The surface that the binder came to cover on its target, a thioredoxin-dependent peroxiredoxin, was a patchwork of helices, loops and a little strand, with charged and polar side chains lying among small and hydrophobic ones. The binder was a nanobody, a single antibody domain whose framework carries three variable loops, CDR1, CDR2 and CDR3. Every structure and binding outcome described here was computed, not measured.

Target sequence: MPLKEGDKAPDFHSTSVDAGGERPVGLGDYAGKTLVLYFYPKDDTPGCTKEACSFRDMSGEFAAAGAAILGVSPDSAVSHGKFIGKYQLPFPLMADEDHAIATAYGVWKEKSMYGKTYMGVERTTFVIDGKGVIRRIFPKVKVEGHVAEVLKSIAEL

Starting nanobody sequence: QVQLQESGGGLVQPGGSLRLSCAASGFTFSNYWMYWVRQAPEKGLEWVSTISGGNGNTYYKDSVKGRFTVSRDNAKNTLYLQMNSLKPEDAAQYYCAALGAGGGGYDAYRGQGTQVTVSS

This is the structural model for those sequences.
Amino acid sequence: MPLKEGDKAPDFHSTSVDAGGERPVGLGDYAGKTLVLYFYPKDDTPGCTKEACSFRDMSGEFAAAGAAILGVSPDSAVSHGKFIGKYQLPFPLMADEDHAIATAYGVWKEKSMYGKTYMGVERTTFVIDGKGVIRRIFPKVKVEGHVAEVLKSIAEL
Amino acid sequence: QVQLQESGGGLVQPGGSLRLSCAASGFTFSNYWMYWVRQAPEKGLEWVSTISGGNGNTYYKDSVKGRFTVSRDNAKNTLYLQMNSLKPEDAAQYYCAALGAGGGGYDAYRGQGTQVTVSS
């Protein structure tokens, strides 16, 4: 059943990685704060790197707006650590190796490339308020201009 | 136990200068991006400046570019904001911040702040 604005965000518990190392993370850690939860297909690929760097470059504005950023992909915590270090990302990345979190959020989808089908993450951003309610969904994200659009939507809450 | 303590605020005339300091402890300072934000009375927090971990790239709000300079001394675990050509609109409580230093997702650690007053 697809998620919609106004729904309670599905709970999650996994490993996140930041500059300080690996840590457990759950939705409850964001109680009282706006959370920007963005799903991307794969670490250190051109579109995913542009998206992460755009969030990085605007991270001060998100911080001032009271919003945390958490990225999610099926990559391992080790891969996340390398991606964070390579591009100096100031926000954590959560491992979803079994794609259970992407499945719960409805973004683990069948994709097609060169006539072959496979399962993967559809690039999607959720804005979740401090009560765990989904306030905005940005499906099928086109990376150009996306981060500024997310920031603007937080100001309109 | 992440701790941040701002200092160096004060009263200055328009066009004057101040240098703010932020003493940090309880985390590996050099790994983390550091931020200056400010709050004028009855206003929300406003981002002012950022300095990256590692390579020390700097970022500024447009209204302070060319007037403010952020820097860090990783050996002293200290963040600085040099504020020149101060204007009345710069008057605010200034805070340093470190995102994610305590782990667990979003953790915007801020100190108690230091007051900057600009009066003619």
């Amino acid at each position: 059943m697809p998620l919609k604005e106004g729904d309670k965000a599905p709970d999650f518990h996994s490993t996140s990685v930041d500059a300080g190392g690996e840590r457990p993370v759950g939705l409850g850690d964001y109680a009282g704060k706006t959370l920007v939860l963005y799903f991307y297909p794969k670490d250190d690929t051109p579109g995913c790197t542009k998206e992460a760097c755009s969030f990085r470059d605007m991270s001060g504005e998100f911080a001032a707006a009271g919003a945390a950023i958490l990225g999610v992909s099926p990559d391992s915590a080790v891969s996340h650590g390398k991606f964070i270090g390579k591009y100096q990302l100031p926000f954590p990345l959560m491992a979803d190796e079994d794609h259970a979190i992407a499945t719960a959020y409805g973004v683990w989808k069948e994709k097609s490339m060169y006539g072959k089908t496979y399962m993967g993450v559809e690039r999607t951003t959720f804005v979740i308020d401090g009560k765990g309610v989904i306030r905005r969904i940005f499906p099928k994200v086109k990376v150009e201009g996306h981060v500024a659009e997310v920031l603007k939507s937080i100001a309109e809450l | 136990q992440v701790q941040l303590q701002e200092s160096g605020g004060g009263l200055v005339q328009p066009g004057g200068s101040l240098r703010l300091s932020c003493a940090a402890s309880g985390f590996t300072f050099s790994n983390y991006w550091m931020y200056w934000v400010r709050q004028a009375p009855e206003k929300g927090l406003e981002w002012v400046s950022t300095i990256s971990g590692g390579n020390g790239n700097t970022y500024y709000k447009d209204s302070v570019k060319g007037r403010f300079t952020v820097s860090r001394d990783n050996a002293k675990n200290t963040l600085y904001l040099q504020m020149n050509s101060l204007k009345p609109e710069d008057a605010a409580q200034y805070y340093c911040a470190a995102l994610g230093a305590g782990g667990g997702g979003y953790d915007a650690y801020r100190g108690q702040g230091t007051q900057v007053t600009v009066s003619s």

Residues were numbered sequentially along each chain, without an antibody numbering scheme. Each new design was made from the best design so far and compared with it, beginning with the starting nanobody, which could not be placed reliably on the target.

The first design changed A to S at position 101 and A to M at position 108, both in CDR3, and was predicted to be far better able to bind. The nanobody now settled into a defined position. Its S101 hydrogen-bonded to target D18 and rested against target R23, while its M108 lay on target A63. Serine offers a hydroxyl that alanine lacks, and methionine can reach a small hydrophobic surface, so either could have helped. Both were carried forward.

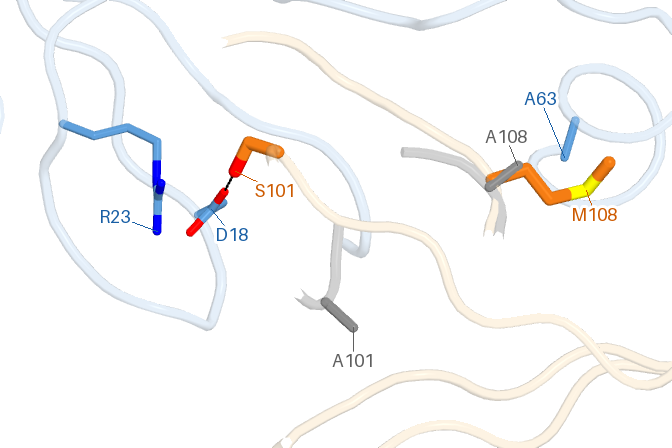
A to S at position 101 and A to M at position 108, with the old binder laid onto the new pose, old side chains in gray, new ones in orange, and target D18, R23 and A63 in blue. Each close-up shows one of several predicted models, with close polar atoms joined by dashes; the text follows the consensus of the predictions, so the two can differ.

The next design changed W to D at position 33, in CDR1, and the bottom line was much poorer predicted binding. The tryptophan had lain against target R56, Q88 and P90; with aspartate, no dependable binding position emerged. A broad aromatic ring suits proline and the flat end of arginine, and a short, charged side chain probably could not replace that surface. The tryptophan stayed.

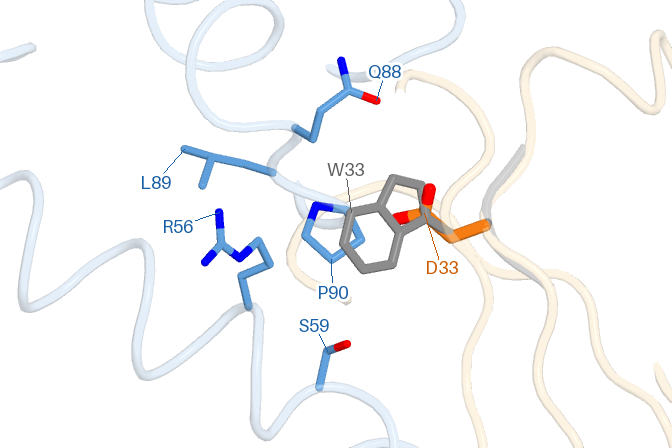
W to D at position 33, with the variant laid onto the earlier design's pose beside target R56, S59, Q88, L89 and P90.

With Y to D at position 32 in CDR1 and S to N at position 101 in CDR3, the complex was modelled as about as tight as that of the best design so far. Binder Y32 had only grazed target G20, so little seemed lost when aspartate found no lasting partner. Binder N101, another small polar residue, reproduced serine's hydrogen bond to target D18 and its contact with R23. Neither substitution was adopted.

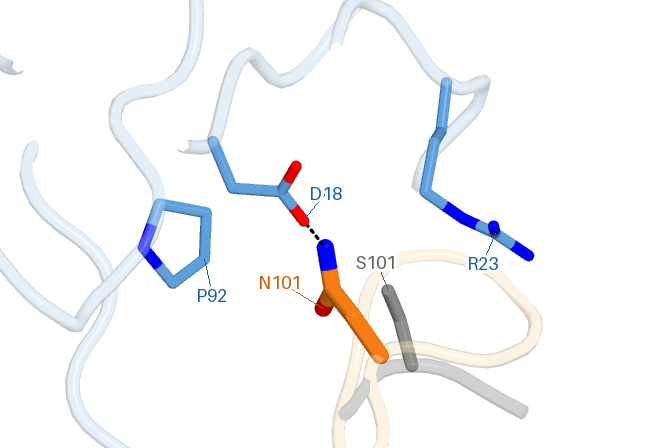
S to N at position 101, with target D18, R23 and P92.

Under Y to N at position 35, in CDR1, predicted affinity fell sharply. The tyrosine had hydrogen-bonded to target S59 and lain across S59 and G60, where glycine leaves the helix surface open to a flat ring. The variant had no reliable placement and was dropped. Asparagine can also form hydrogen bonds, but presumably lacked the necessary reach and breadth.

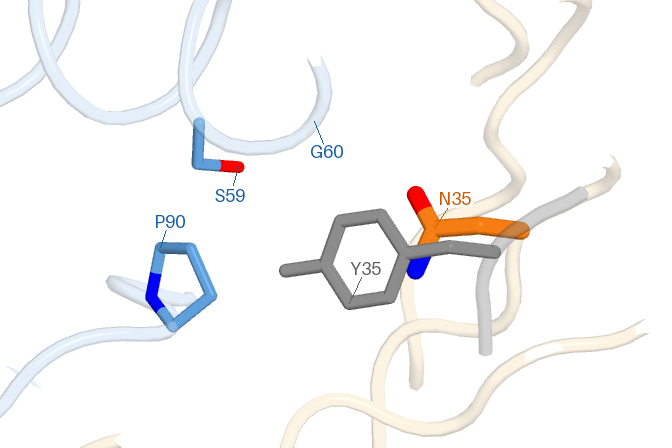
Y to N at position 35, with target S59, G60 and P90.

For Y to Q at position 35 together with M to T at position 108, computed affinity was severely compromised. The nanobody again lost its defined position, and with it the contacts of its Y35 with target S59 and G60 and of its M108 with target A63. Glutamine is longer than asparagine but still has no ring, which may explain the loss, although the shorter threonine could have contributed. Both were discarded.

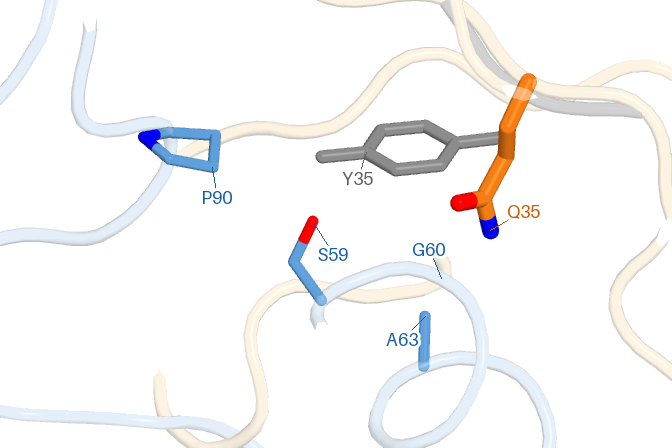
Y to Q at position 35, with the variant laid onto the earlier design's pose beside target S59, G60, A63 and P90.

Changing G to K at position 54 in CDR2 and D to S at position 107 in CDR3 was expected to leave the nanobody far better able to bind. The direct contacts did not explain why: the glycine had brushed target Q88, the lysine had no stable partner, and the serine merely leaned on target K33 where aspartate had formed a salt bridge.

Elsewhere in CDR3, binder G105 gained a backbone-to-backbone hydrogen bond with target D29, and binder Y106 came to lie against target D18 and F91. Binder L99 lost its packing against target A63, and binder S101 its hydrogen bond to target D18. The loop may have found a better overall fit. This became the best design so far.

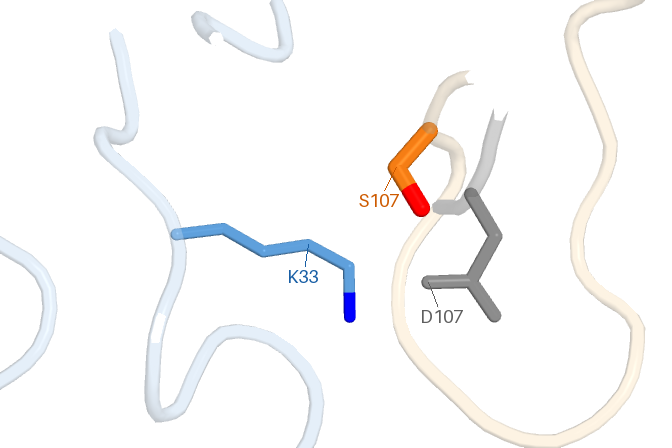
D to S at position 107, with target K33.

For G to Y at position 104, in CDR3, the verdict was much poorer predicted binding. The glycine had skimmed target D29, and the tyrosine only skimmed target K33. Binder L99 and S101 recovered their earlier contacts, but binder G105 lost its backbone bond with target D29, and binder Y106 traded target D18 for Y30. A bulky residue in place of flexible glycine probably reshaped the loop, and the glycine was retained.

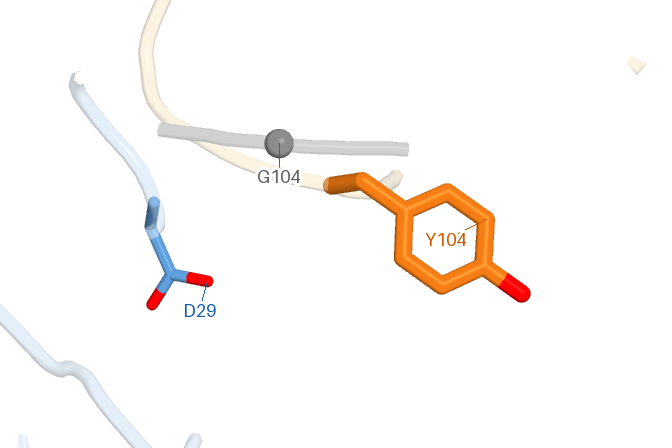
G to Y at position 104, with target D29.

With S to T at position 52 and Y to G at position 59, both in CDR2, the complex was predicted to be far less tight than that of the best design so far. Binder S52 had made no consistent contact, whereas binder Y59 had rested on target D57, and the variant could not be placed with confidence. Losing the ring was the more obvious explanation, but branched threonine might also have disturbed the loop. Neither was kept.

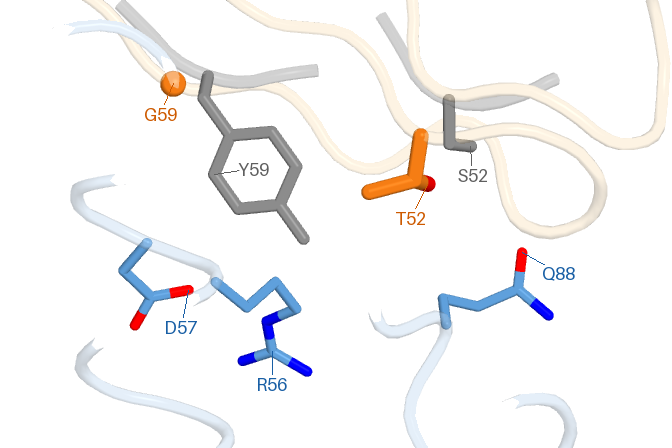
Y to G at position 59 and S to T at position 52, with target R56, D57 and Q88.

Under Y to F at position 59 and Y to I at position 106, modelled affinity dropped steeply. Phenylalanine preserved the ring contact with target D57. Isoleucine, however, sat against target Y30 and A68, whereas binder Y106 had spanned target D18, F91 and P92. Binder G105, S107 and M108 also lost their respective contacts with target D29, K33 and A63. This pointed toward position 106 without isolating it, and the design was set aside.

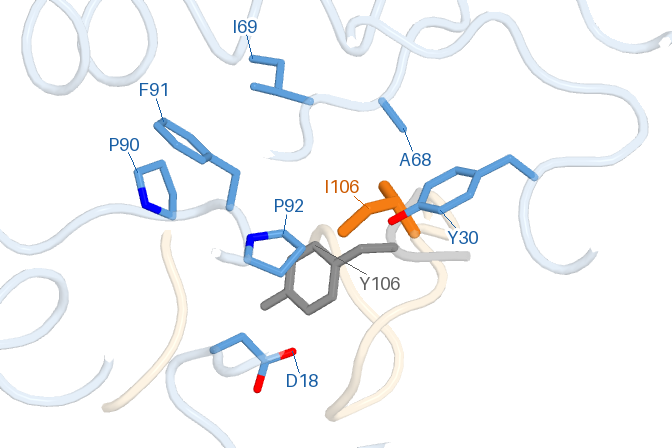
Y to I at position 106, with target residues including D18, Y30, A68, F91 and P92.

For Y to N at position 59 and Y to G at position 106, predicted affinity was badly compromised. The asparagine replaced ring packing with a hydrogen bond to the backbone of target D57, while the glycine scarcely reached target A68 and P92. Binder G105 switched its backbone bond from target D29 to Y30, and binder S101 came away from target R23. The new hydrogen bonds apparently could not make up for the missing aromatic surface, so both tyrosines stayed.

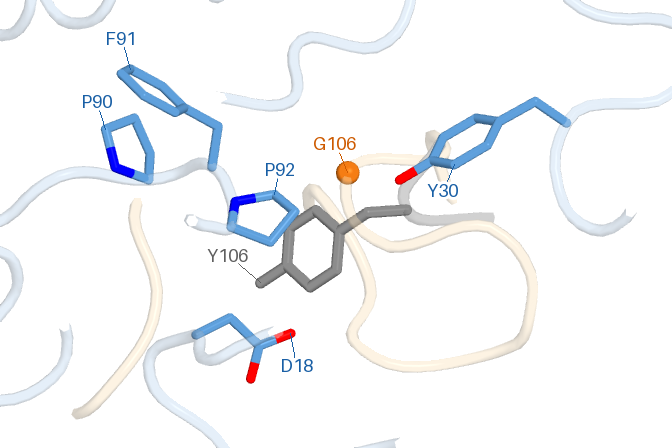
Y to G at position 106, with target D18, Y30, P90, F91 and P92.

A design with G to S at position 105 and Y to M at position 106 was computed to be far less able to bind. The serine only brushed target D29 and K33, without glycine's backbone bond. The methionine kept target P92 but exchanged D18 and F91 for Y30, K33 and A68. Binder S101, S107 and M108 lost their packing, although binder L99 regained target A63 and S101 its bond to target D18. Glycine's backbone freedom, tyrosine's flat shape or both probably mattered, and both residues were retained.

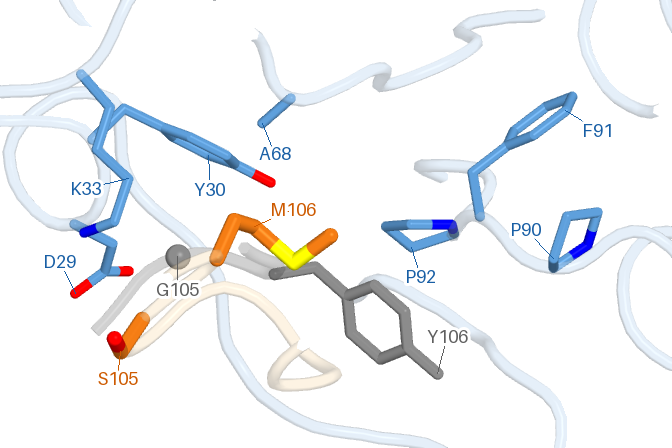
Y to M at position 106 and G to S at position 105, with target residues including D29, Y30, K33, A68, F91 and P92.

The upshot of G to S at position 53 and N to I at position 57, both in CDR2, was improved predicted binding. Neither position had engaged the target steadily, and the isoleucine still did not, but the serine formed a hydrogen bond to target Q88. A hydroxyl pairs well with glutamine's amide, making this a plausible source of the gain, though an indirect effect of isoleucine remained possible. Both entered the best design so far.

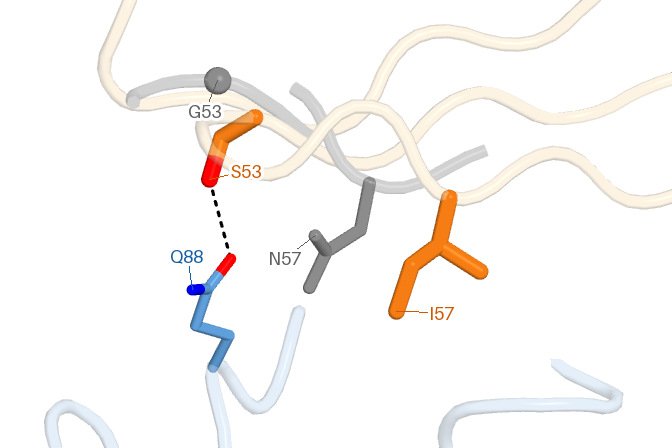
G to S at position 53 and N to I at position 57, with target Q88.

With T to S at position 50, also in CDR2, the complex was modelled as tighter than that of the best design so far. Both side chains only grazed target G60. Further along the loop, however, the backbones of binder S53 and K54 gained hydrogen bonds to target Q88, as did binder N55. Removing a methyl group may have let CDR2 settle around that glutamine. The substitution was carried forward.

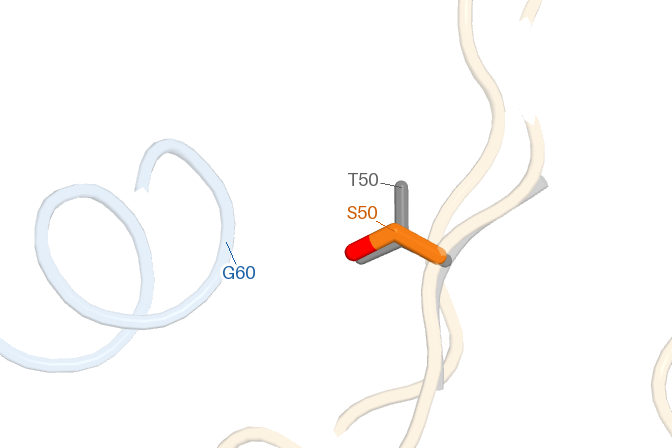
T to S at position 50, with target G60.

Under N to D at position 31 in CDR1 and Y to H at position 106 in CDR3, expected affinity went down. Position 31 made only glancing contact with target A19 either way. The histidine kept target P92 and both touched and hydrogen-bonded to Y30, but gave up D18 and F91. Binder S107 left target K33, while binder L99 and S101 regained target A63 and D18. The smaller ring seemed an incomplete stand-in for tyrosine, though it was not tested alone. The design was dropped.

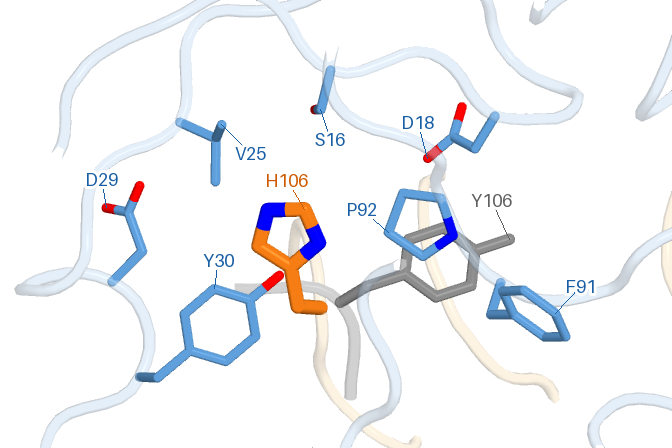
Y to H at position 106, with target residues including D18, Y30, F91 and P92.

For S to T at position 50 and S to A at position 101, both returns to starting residues, predicted affinity was compromised. Position 50 still skimmed target G60, but binder S53 lost its hydrogen bonds to target Q88. Binder S101 had by now been hydrogen-bonding to target R23 as well as resting on it, and alanine did neither. The bond between binder G105 and target D29 also disappeared, and added packing by binder W33, L99 and Y106 apparently did not compensate. Since threonine alone had already fared worse, alanine's share was uncertain. Both serines stayed.

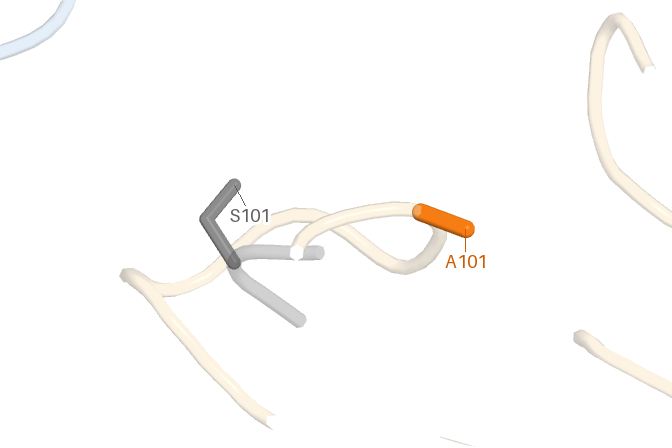
S to A at position 101, with the old binder laid onto the new pose and no target residue close enough to be drawn.

Changing Y to H at position 32 in CDR1 and L to Y at position 99 in CDR3 was predicted to leave the nanobody less able to bind. The leucine had hardly reached target A63 and P90, whereas the new tyrosine lay against A63 and A68 and hydrogen-bonded to the backbones of A63 and A67. The histidine lost binder Y32's contact with target A19, which binder N31 took up, and binder S53 lost its backbone bond to target Q88. These mixed changes did not clearly explain the result, and neither substitution was kept.

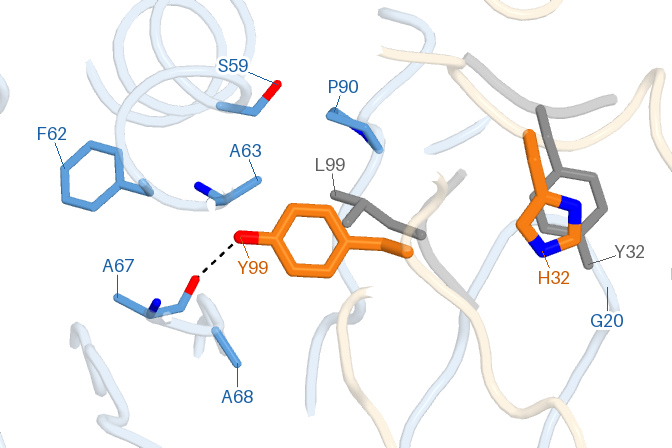
L to Y at position 99 and Y to H at position 32, with target residues including G20, A63, A67, A68 and P90.

For S to D at position 107, the bottom line was essentially unaffected predicted binding. Aspartate restored the salt bridge to target K33 in place of serine's simple contact, and binder L99 and S101 regained target A63 and D18. Salt bridges often repay little more than the cost of taking their charges out of water. The tie hinted that the earlier large gain owed something to binder K54, although CDR2 had since changed. The serine was retained.

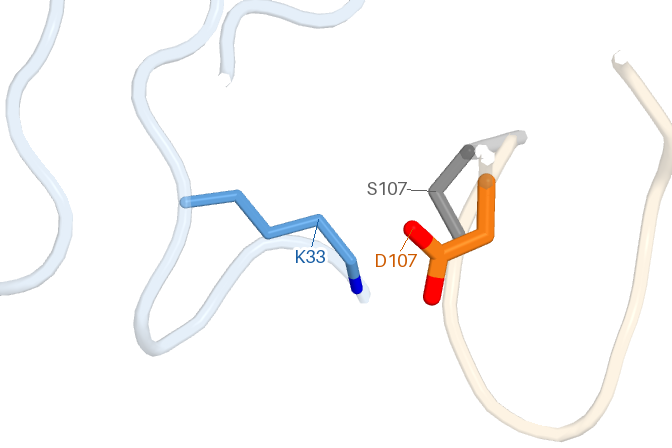
S to D at position 107, with target K33.

The best design overall was therefore the one that introduced T to S at position 50. It also carried G to S at position 53, G to K at position 54, N to I at position 57, A to S at position 101, D to S at position 107 and A to M at position 108. It was predicted to bind far better than the starting nanobody, with a confidently modelled interface.

Final nanobody sequence: QVQLQESGGGLVQPGGSLRLSCAASGFTFSNYWMYWVRQAPEKGLEWVSSISSKNGITYYKDSVKGRFTVSRDNAKNTLYLQMNSLKPEDAAQYYCAALGSGGGGYSMYRGQGTQVTVSS

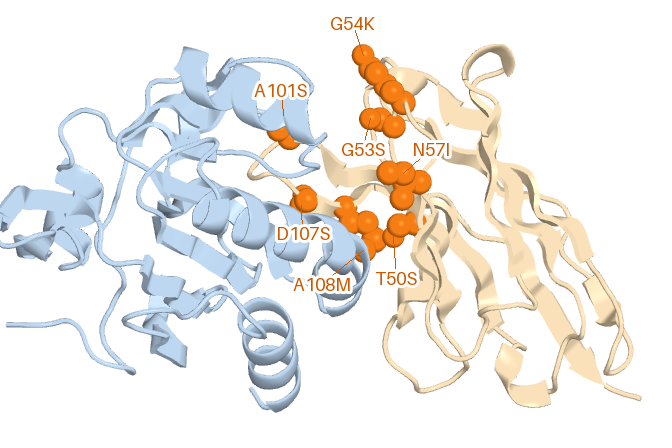
The whole final complex, with the target in pale blue, the binder in pale orange and the side chains that differ from the start as orange spheres.

Against this target, the predictions favored an interface built on aromatic side chains: binder W33 on target R56, Q88 and P90, binder Y35 on target S59 and G60, and binder Y106 across target D18, F91 and P92. Binder Y59 on target D57 and framework W47 on target G60 and E61 extended that surface. In CDR2, they favored serine at position 50, with positions 53 to 55 offering hydrogen bonds to target Q88. In CDR3, the preferred arrangement had a small polar residue at 101 near target R23, glycines at 104 and 105 beside target D29, serine or aspartate at 107 against target K33, and methionine at 108 on target A63. The predictions argued against replacing the rings at 33, 35, 59 and 106 with smaller or non-aromatic side chains, and against adding bulk at 99, 104 or 105, though several of those changes were seen only in pairs.